Scientist: The target is a metalloregulator ArsR/SmtB family transcription factor from an unclassified Microbacterium, possibly one domain of it, and the binder is an antibody Fv with a heavy chain (H:) and a light chain (L:), each numbered sequentially.
Target sequence: MTTGMAEVFRALAHEDRLAMLEHLRGARRGQAGVLELAEASDISRFAASHHLGVLRTAGLIVMSKQSHRHLHRVDGTALRAIEDWAYRFDPQENAAHTA
Starting antibody, heavy then light chain: VH: EVQLVQSGAEVKKPGASVKVSCKASGYTFTRHSMYWVRQAPGQGLEWIGEIDSAKGKTNFNEKFKSRATLTVDTSTSTAYLELSSLRSEDTAVYYCARIGKESYWGQGTLVTVSS VL: DIQMTQSPSSLSASVGDRVTITCKASQNVDTIFAWFQQKPGKAPKGLIRSASKLYSGVPSRFSGSGSGTDFTLTISSLQPEDFATYYCQQSDSLPATFGQGTKVEIK

A model of the two together, with the target as the first chain:
Amino acid sequence: MTTGMAEVFRALAHEDRLAMLEHLRGARRGQAGVLELAEASDISRFAASHHLGVLRTAGLIVMSKQSHRHLHRVDGTALRAIEDWAYRFDPQENAAHTA
Amino acid sequence: EVQLVQSGAEVKKPGASVKVSCKASGYTFTRHSMYWVRQAPGQGLEWIGEIDSAKGKTNFNEKFKSRATLTVDTSTSTAYLELSSLRSEDTAVYYCARIGKESYWGQGTLVTVSS
Amino acid sequence: DIQMTQSPSSLSASVGDRVTITCKASQNVDTIFAWFQQKPGKAPKGLIRSASKLYSGVPSRFSGSGSGTDFTLTISSLQPEDFATYYCQQSDSLPATFGQGTKVEIK
């Protein structure tokens, strides 16, 4: 629980990586290739590829091959872990759940 | 304001090399790639390749890979295209471009290859 | 390499006309597709990115549509400054490739 969370938060602590995740949330099929994600963060495909590697290593995205494209999708499991962690510190929500 | 300013026109003989410069200003050079595109007289546009301004990684059109060298100098925010073993069919206007969420092009550099 | 085929190769039109230019990719390029305008002696200028999104400063009379293999550039009311050559481009698959161009001339 505790050792994985710091790595997830470090992966999220970058404006370009956050912009890529936001783009994936709104993408038509929930997935996008490197060039589309580079455009979303206004960076080169090379910088985008590096950032996608960081997100993938942290378990925040998964990659699949489709023809010549490497398509990226948000992994909801990692985000649910963050939500569960943050939820533990909400006094109103904690009161509602300890019943 | 974003500007891409290229070096001046060149006249070369077959077999020679040419090096075109593209000086960038008005944006963070290392966040973007630089694209190189050429246009022969009366013809369309042809992509040569791209270079990562941060680390110098490249992608090339295979047509040019054996003869083209792309480099960057981050201290001067300048990209370079070198094309060797020139032929008459290499006569073209050569453009640098930063294309993405916004589109910026250099003014073009005419390279003429003639005997 | 993905071939990009534009139609027509040239057209003549009058100020105020609606102009439509099409571009067909030989393979699915999704929406990783752009339109450029070029006037004689000038560098190309970006018009549309991501198939349908206008670059900053491009007049709203320009619009783009399509995904996959079939794309359209439309000029709703042609202006004197719109007489130029238009190029489509895909960058989904390397090398990036351009169409052969469509020259729009005054009638």
Every structure here is modelled, and every change in binding is predicted, not measured.

Scientist: Round one makes four mutations: H:Met34 to Ile in CDR-H1, H:Asn59 to Lys in CDR-H2, L:Ile32 to Gly in CDR-L1 and L:Ser91 to Leu in CDR-L3. How does it fare?

Colleague: It is superior by the score, so all four carry forward into the new parent. L:Ile32 rested on the target's Leu35, and Gly only grazes it. L:Leu91 now makes a backbone hydrogen bond to target Arg45, which Ser did not. H:Lys59 stays against target Phe46, as Asn did, and H:34 has no lasting contact either way. H:Tyr35 also gains a hydrogen bond to Arg45. The added polar contacts at Arg45 may help, but no single mutation can take the credit.

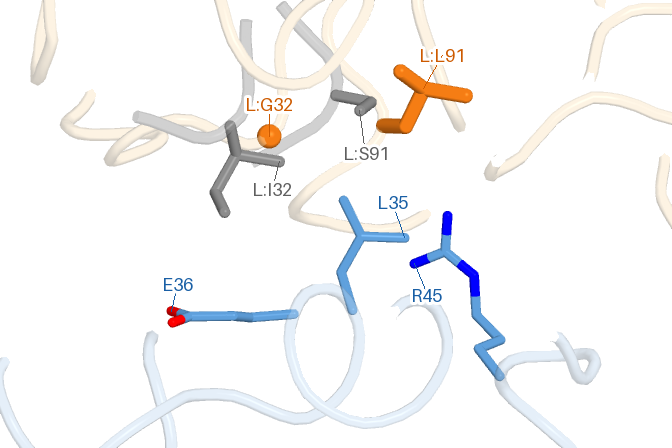
Close-up of L:Ser91 to Leu and L:Ile32 to Gly near the target's Leu35, Glu36 and Arg45, with old side chains gray, new ones orange and target residues blue. Each close-up shows one of several predicted models, with close polar atoms joined by dashes; the description keeps to bonds found in a majority of the models.

Scientist: Next, H:Ile51 to His in CDR-H2, L:Val29 to Leu in CDR-L1, and L:Leu91 to Gly with L:Leu94 to Tyr in CDR-L3?

Colleague: The prediction puts it level with the parent, which stays. L:Gly91 keeps the backbone hydrogen bond to target Arg45, and L:Tyr94 adds a hydrogen bond to the Arg45 that Leu merely lay against. Elsewhere, H:Glu50 loses its salt bridge with Arg45, and H:Tyr35 its hydrogen bond. H:51 and L:29 give up only marginal contacts, with Phe46 and Arg69. Gains and losses around Arg45 may roughly cancel.

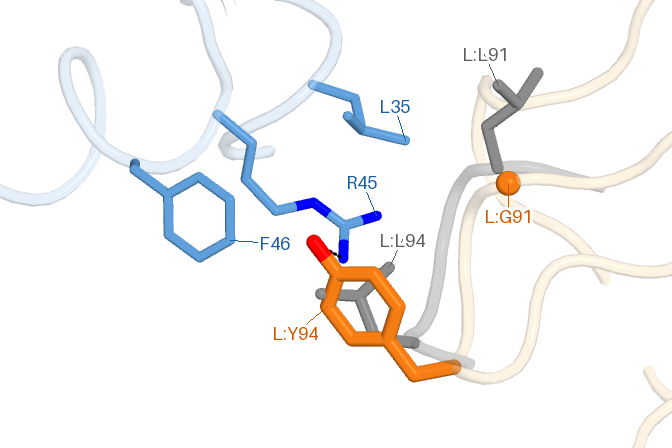
Close-up of L:Leu91 to Gly and L:Leu94 to Tyr, with the target's Leu35, Arg45 and Phe46.

Scientist: What about two CDR-H1 mutations, H:His32 to Tyr and H:Ser33 to Ala, together with L:Leu91 to Ser?

Colleague: This one is expected to be a weaker binder, and the parent stays. The mutated positions look well kept: H:Tyr32 still lies against target Asp42 and adds a hydrogen bond to it, H:Ala33 stays on Phe46, and L:Ser91 keeps its backbone bond to Arg45. The losses are at neighbors. H:Tyr35 and L:Asp92 each drop a hydrogen bond to Arg45, and L:Asp92 no longer rests on Arg69. Weaker polar contact with Arg45 is a plausible reason.

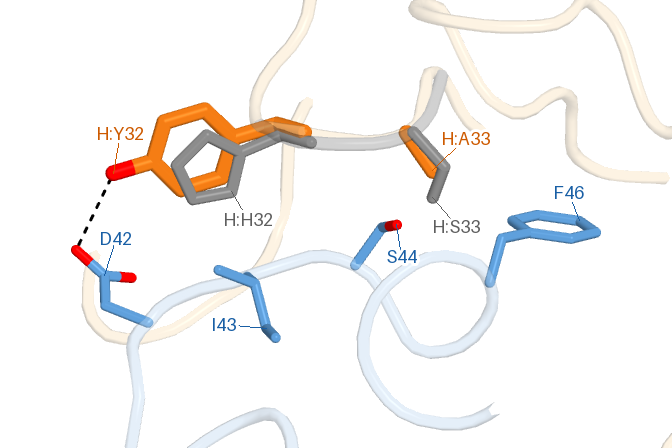
Close-up of H:His32 to Tyr and H:Ser33 to Ala, with the target's Asp42, Ile43, Ser44 and Phe46.

Scientist: And H:Lys57 to Asn in CDR-H2, with L:Asp92 to Tyr and L:Leu94 to Glu in CDR-L3?

Colleague: It comes out behind in the prediction, so nothing is kept. In the parent, L:Asp92 forms a salt bridge with target Arg69 and a backbone hydrogen bond to Arg45. Tyr has neither, only a hydrogen bond to the backbone of His68. L:Glu94 loses Leu's contact with Arg45, while H:Asn57 stays on Phe46 as Lys did. Removing a negative charge that faces Arg69 probably hurts.

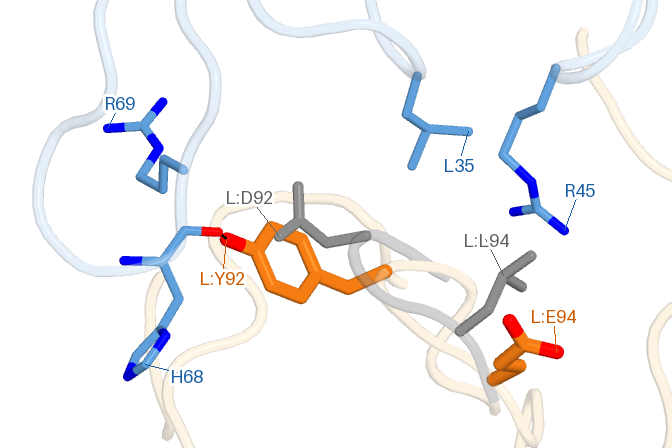
Close-up of L:Asp92 to Tyr and L:Leu94 to Glu, with the target's Leu35, Arg45, His68 and Arg69.

Scientist: Round five takes H:Glu50 to Ile in CDR-H2, L:Ser50 to Ile in CDR-L2, and L:Leu91 to Gly and L:Leu94 to Ala in CDR-L3.

Colleague: By the score it is far inferior, and the parent holds. H:Glu50 pairs with target Arg45 through a salt bridge; Ile keeps only the contact with Phe46. L:Ser50 trades its hydrogen bond to Glu39 for plain contact, and L:Ala94 no longer reaches Arg45. L:Gly91 retains its backbone bond. Greasy Ile cannot answer the charge on Arg45, which may be part of the cost.

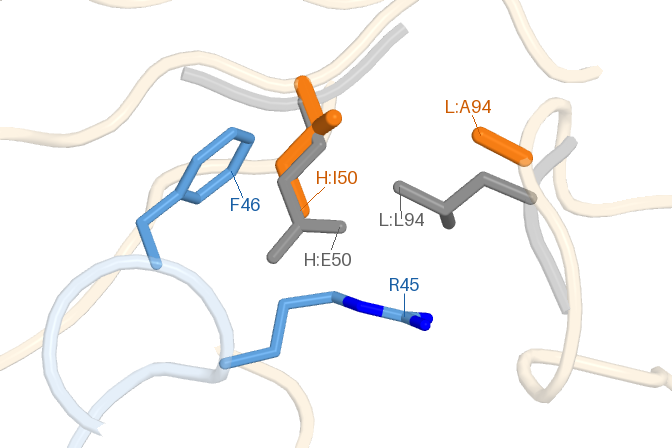
Close-up of H:Glu50 to Ile and L:Leu94 to Ala, with the target's Arg45 and Phe46.

Scientist: Now H:Asp52 to Glu in CDR-H2, H:Arg98 to Lys and H:Gly100 to Leu in CDR-H3, and L:Gly32 to Phe in CDR-L1?

Colleague: A much weaker binder is expected, and the parent stays. The model finds no dependable placement for this variant, so its new contacts can't be read. In the parent, H:Asp52 rests on target Phe46, while H:Arg98, H:Gly100 and L:Gly32 sit at the fringe of Asp42, Glu39 and Leu35. Two of the mutations replace Gly with a bulky side chain, which may crowd the interface.

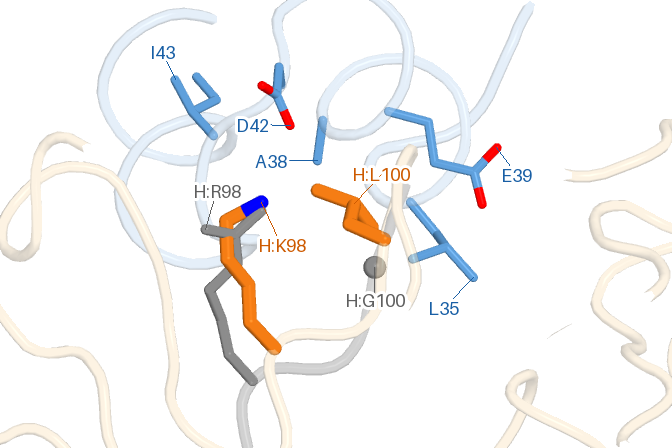
Close-up of H:Gly100 to Leu and H:Arg98 to Lys, with the target's Leu35, Ala38, Glu39, Asp42 and Ile43.

Scientist: How about H:Lys57 to Glu, L:Gly32 to Ile and L:Asp92 to Tyr?

Colleague: Inferior by the score; the parent is unchanged. H:Glu57 stays against target Phe46, and L:Ile32 gains contact with Glu36 and Arg69. L:Tyr92 touches Arg69 but gives up Asp's salt bridge there and its backbone bond to Arg45. L:Asn28 also loses a backbone hydrogen bond to His68. As in round four, the missing negative charge at L:92 is a likely contributor, since added contact elsewhere doesn't make up the difference.

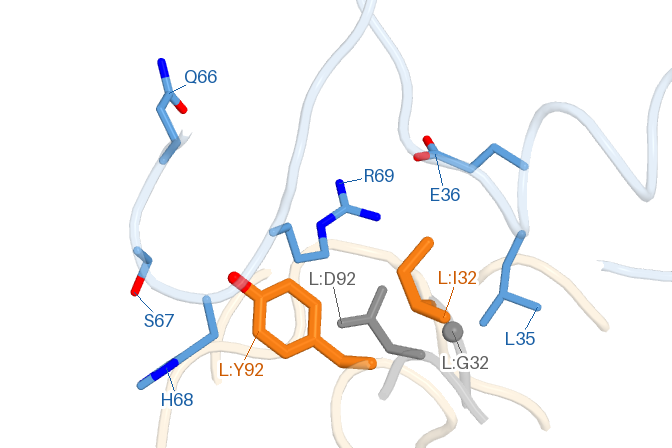
Close-up of L:Asp92 to Tyr and L:Gly32 to Ile, with the target's Leu35, Glu36, Gln66, Ser67, His68 and Arg69.

Scientist: Then four reductions in size: H:Arg98 to Ala and H:Lys101 to Gly in CDR-H3, L:Asp92 to Ser and L:Leu94 to Thr in CDR-L3.

Colleague: That falls far behind in the prediction, and the parent remains. No reliable binding arrangement emerges, so only the parent's contacts can be discussed. There, H:Lys101 lies against target Glu39 and Asp42, L:Asp92 bridges to Arg69, and L:Leu94 covers Arg45. The variant strips charge from three positions, which probably weakens its pull on a charged surface.

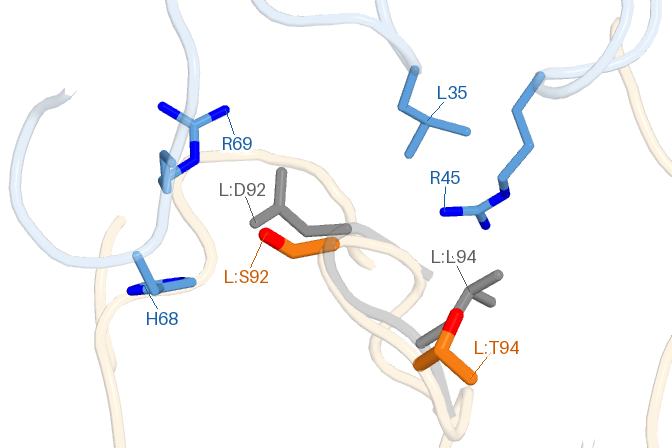
Close-up of L:Asp92 to Ser and L:Leu94 to Thr, with the variant laid onto the earlier design's pose and the target's Leu35, Arg45, His68 and Arg69 drawn.

Scientist: Only two mutations this time: H:Ser33 to His in CDR-H1 and L:Asp30 to Gly in CDR-L1.

Colleague: The pair is expected to bind far more weakly, so the parent stands. H:His33 leaves target Phe46 and sits against Ser44. L:Asp30 has a salt bridge with Arg69, and Gly barely makes contact there. New polar contacts do appear, from H:Asp52 to Ser44 and from H:Arg98 to Asp42, yet they don't compensate. Losing the charge opposite Arg69 is a reasonable suspect, though H:His33 may share the blame.

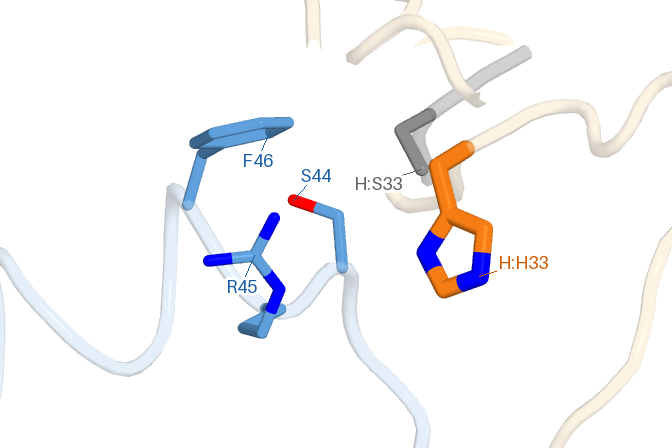
Close-up of H:Ser33 to His, with the target's Ser44, Arg45 and Phe46.

Scientist: What do H:Ile51 to Phe, L:Gln27 to Trp and L:Val29 to Gln in CDR-L1, and L:Arg49 to Lys in the framework do?

Colleague: They come out behind, and the parent is kept. L:Lys49 preserves Arg's salt bridge with target Glu39, as its matching charge would suggest, and L:Trp27 rests more fully on His68. H:Phe51 and L:Gln29 lose slight contacts with Phe46 and Arg69. Further off, H:Glu50 loses its salt bridge with Arg45, and H:Ser33 its contact with Phe46. The contacts don't show which mutation causes this.

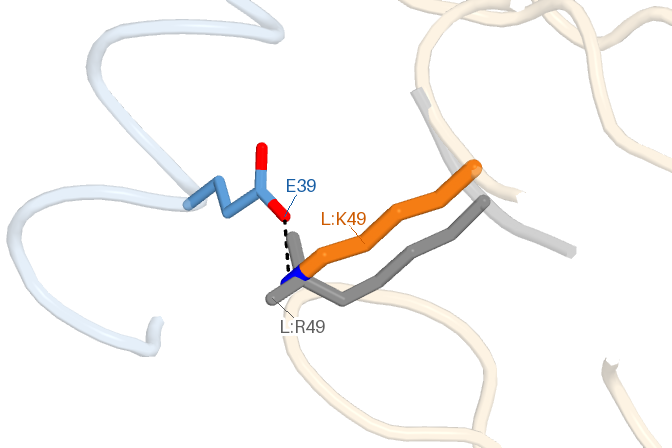
Close-up of L:Arg49 to Lys, with the target's Glu39.

Scientist: Round eleven pairs H:Lys101 to Arg in CDR-H3 with L:Phe33 to Leu in CDR-L1.

Colleague: It is superior by the score, and both mutations pass into a new parent. H:Lys101 lay against target Glu39 and Asp42. Arg still touches Asp42, and its side chain now hydrogen-bonds to the backbone of Glu39 and Ala40. L:33 has no steady target contact before or after, though L:Leu91 now rests on Leu35. The extra hydrogen bonds may explain the gain, but L:Leu33 isn't tested apart from them.

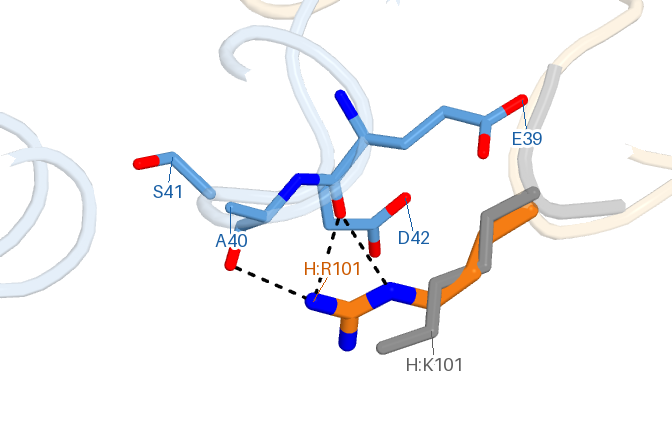
Close-up of H:Lys101 to Arg, with the target's Glu39, Ala40, Ser41 and Asp42.

Scientist: From that parent, H:Ile51 to Phe, H:Arg101 to His and L:Asn28 to His?

Colleague: A far weaker binder is expected, and the parent stays. The modelled complex is too uncertain to show what either His does. At stake are H:Arg101's hydrogen bonds to the backbone of target Glu39 and Ala40, and L:Asn28's backbone bond to His68. His is shorter than Arg and may not reach as well, but the three mutations can't be separated.

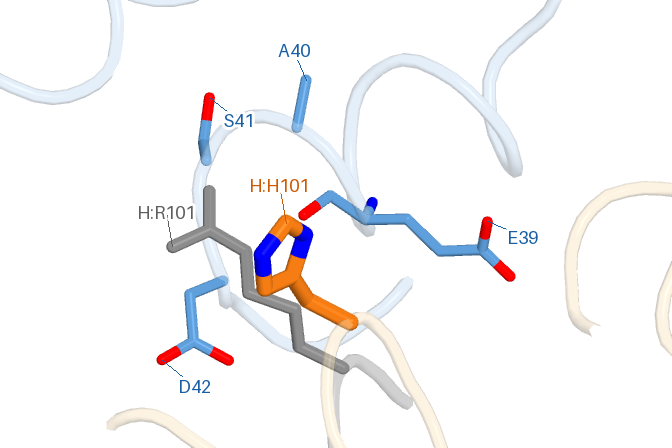
Close-up of H:Arg101 to His, with the target's Glu39, Ala40, Ser41 and Asp42.

Scientist: And H:His32 to Tyr with L:Leu91 to Asp and L:Asp92 to Tyr?

Colleague: Far inferior by the score, so the parent holds. Again the model gives no trustworthy placement. In the parent, H:His32 hydrogen-bonds to the backbone of target Asp42, L:Leu91 covers Leu35, and L:Asp92 bridges to Arg69. Asp at L:91 would put a charge beside greasy Leu35, a likely mismatch, while Tyr at L:92 takes away a useful one.

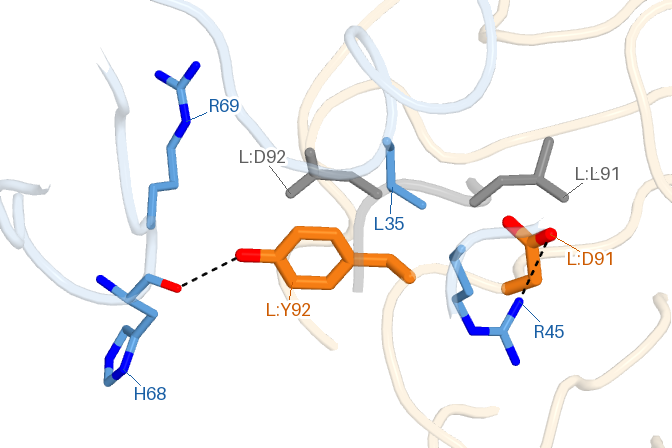
Close-up of L:Asp92 to Tyr and L:Leu91 to Asp, with the target's Leu35, Arg45, His68 and Arg69.

Scientist: Next, H:Asp52 to Gly in CDR-H2, L:Ser50 to Lys in CDR-L2 and L:Leu94 to Val in CDR-L3.

Colleague: This lands far behind in the prediction, and the parent is unchanged. H:Gly52 hardly meets target Phe46, where Asp had firm contact. L:Lys50 lies against Glu39 but lacks Ser's hydrogen bond, and L:Val94 no longer reaches Arg45. Smaller side chains at H:52 and L:94 probably leave those residues less covered, and the opposite charge offered to Glu39 doesn't rescue the design.

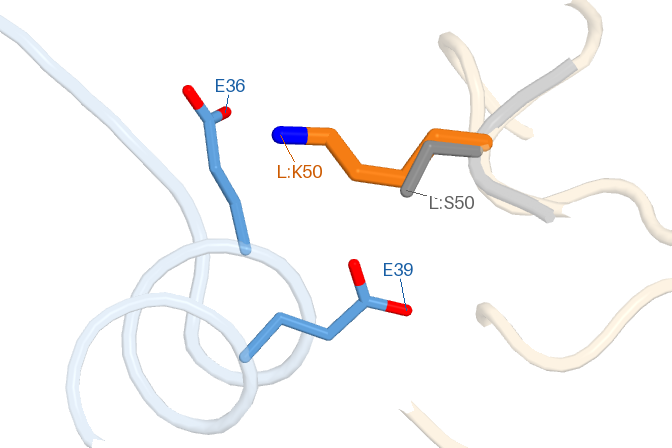
Close-up of L:Ser50 to Lys, with the target's Glu36 and Glu39.

Scientist: Two light-chain mutations now: L:Asn28 to Leu and L:Asp92 to Lys.

Colleague: Binding is expected to be far weaker; the parent stays. L:Leu28 loses the backbone hydrogen bond to target His68. L:Lys92 loses the salt bridge with Arg69 and the backbone bond to Arg45, keeping only faint contact with both. Lys carries the same charge as those arginines, so repulsion is a likely part of the drop.

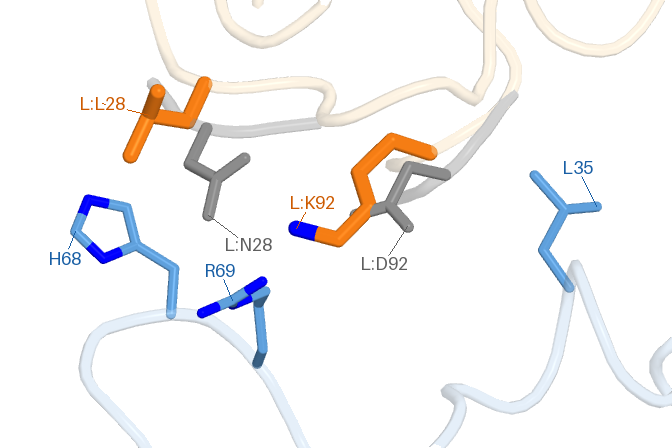
Close-up of L:Asp92 to Lys and L:Asn28 to Leu, with the target's Leu35, His68 and Arg69.

Scientist: Round sixteen changes H:Tyr35 to Ser in CDR-H1, H:Lys57 to Glu in CDR-H2 and H:Arg101 to Asn in CDR-H3.

Colleague: It comes out ahead, and all three mutations enter the new parent. H:Asn101 hydrogen-bonds to target Asp42 and to the backbone of Glu39, though Arg's bond to Ala40 is gone. H:Glu57 still rests on Phe46, and H:35 has no steady contact before or after. L:Leu94 now touches Phe46 too, while L:Arg49 loses its salt bridge with Glu39. The contacts don't say which mutation brings the gain.

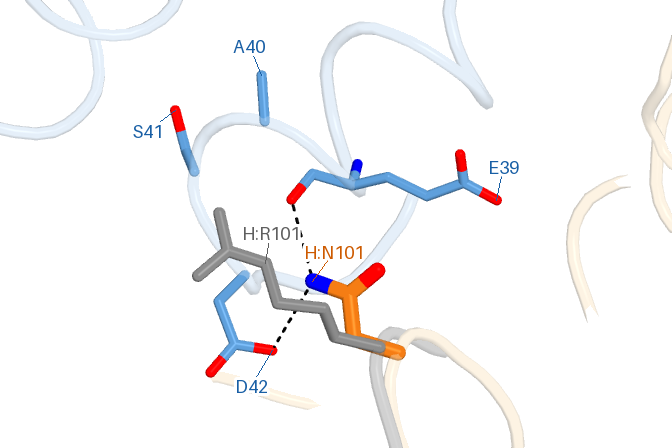
Close-up of H:Arg101 to Asn, with the target's Glu39, Ala40, Ser41 and Asp42.

Scientist: Last, H:Arg31 to His, H:Glu57 to Phe, H:Asn101 to Arg and L:Asp92 to Phe?

Colleague: It is far inferior by the score, and the parent stays. No dependable arrangement is found. In the parent, H:Arg31 has a salt bridge with target Asp16 and side-chain hydrogen bonds to the backbone of Ser41 and Asp42, while L:Asp92 bridges to Arg69. Weakening one charged anchor and removing another is a likely cause, though H:57 and H:101 change as well.

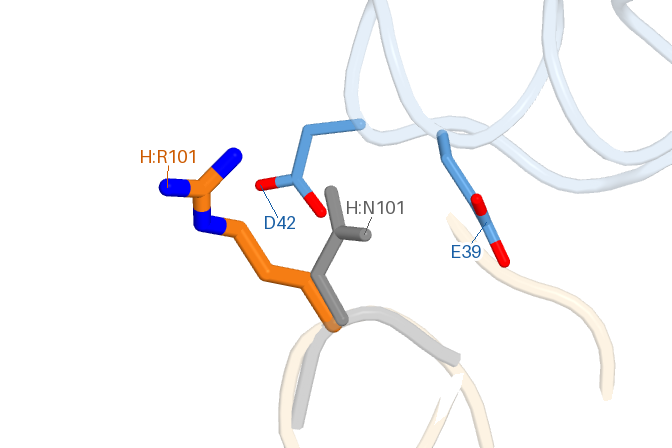
Close-up of H:Asn101 to Arg, with the variant laid onto the earlier design's pose and the target's Glu39 and Asp42 drawn.

Scientist: Which design is best overall, then?

Colleague: The round-sixteen parent, which is predicted to bind far more strongly than the start. It carries H:Met34 to Ile, H:Tyr35 to Ser, H:Lys57 to Glu, H:Asn59 to Lys, H:Lys101 to Asn, L:Ile32 to Gly, L:Phe33 to Leu and L:Ser91 to Leu.
Final antibody, heavy then light chain: VH: EVQLVQSGAEVKKPGASVKVSCKASGYTFTRHSISWVRQAPGQGLEWIGEIDSAKGETKFNEKFKSRATLTVDTSTSTAYLELSSLRSEDTAVYYCARIGNESYWGQGTLVTVSS VL: DIQMTQSPSSLSASVGDRVTITCKASQNVDTGLAWFQQKPGKAPKGLIRSASKLYSGVPSRFSGSGSGTDFTLTISSLQPEDFATYYCQQLDSLPATFGQGTKVEIK

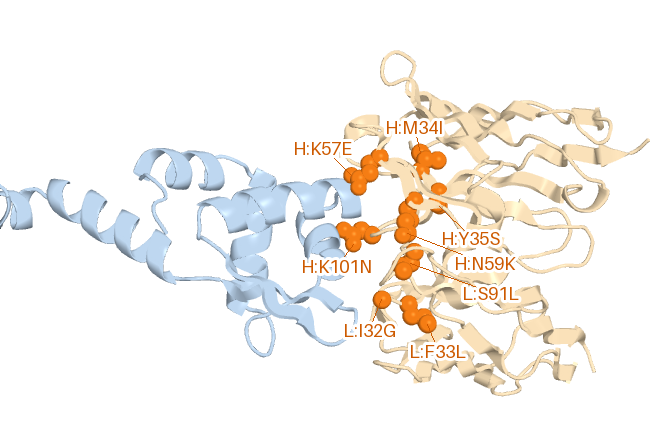
The whole final complex, with the target pale blue, the binder pale orange and the side chains that differ from the start as orange spheres.

Scientist: What does this target want from a binder?

Colleague: The predictions favor matching its charges. Negative side chains suit target Arg69 and Arg45: keep Asp at L:92, where Tyr, Ser, Lys and Phe all appear in losing variants, and keep L:Asp30 and H:Glu50. On the acidic side, H:Arg31 serves Asp16, and H:101 needs a polar side chain that can hydrogen-bond around Glu39 and Asp42. Arg and Asn both appear in improved designs there; Gly and His appear only in much weaker ones.

Scientist: And the less polar parts?

Colleague: Phe46 favors steady cover from H:Ser33, H:Asp52 and H:57, where Glu appears in both a losing and a winning combination. Leu is the safest choice at L:94, since Glu, Ala, Thr and Val all come with losses, though Tyr holds level. Leu also suits L:91 beside Leu35, where Asp looks risky. Keep L:Ser50 for Glu39, and be wary of bulk at L:Gly32. Most of these mutations were tested in groups, so each preference is a lead, not a proven rule.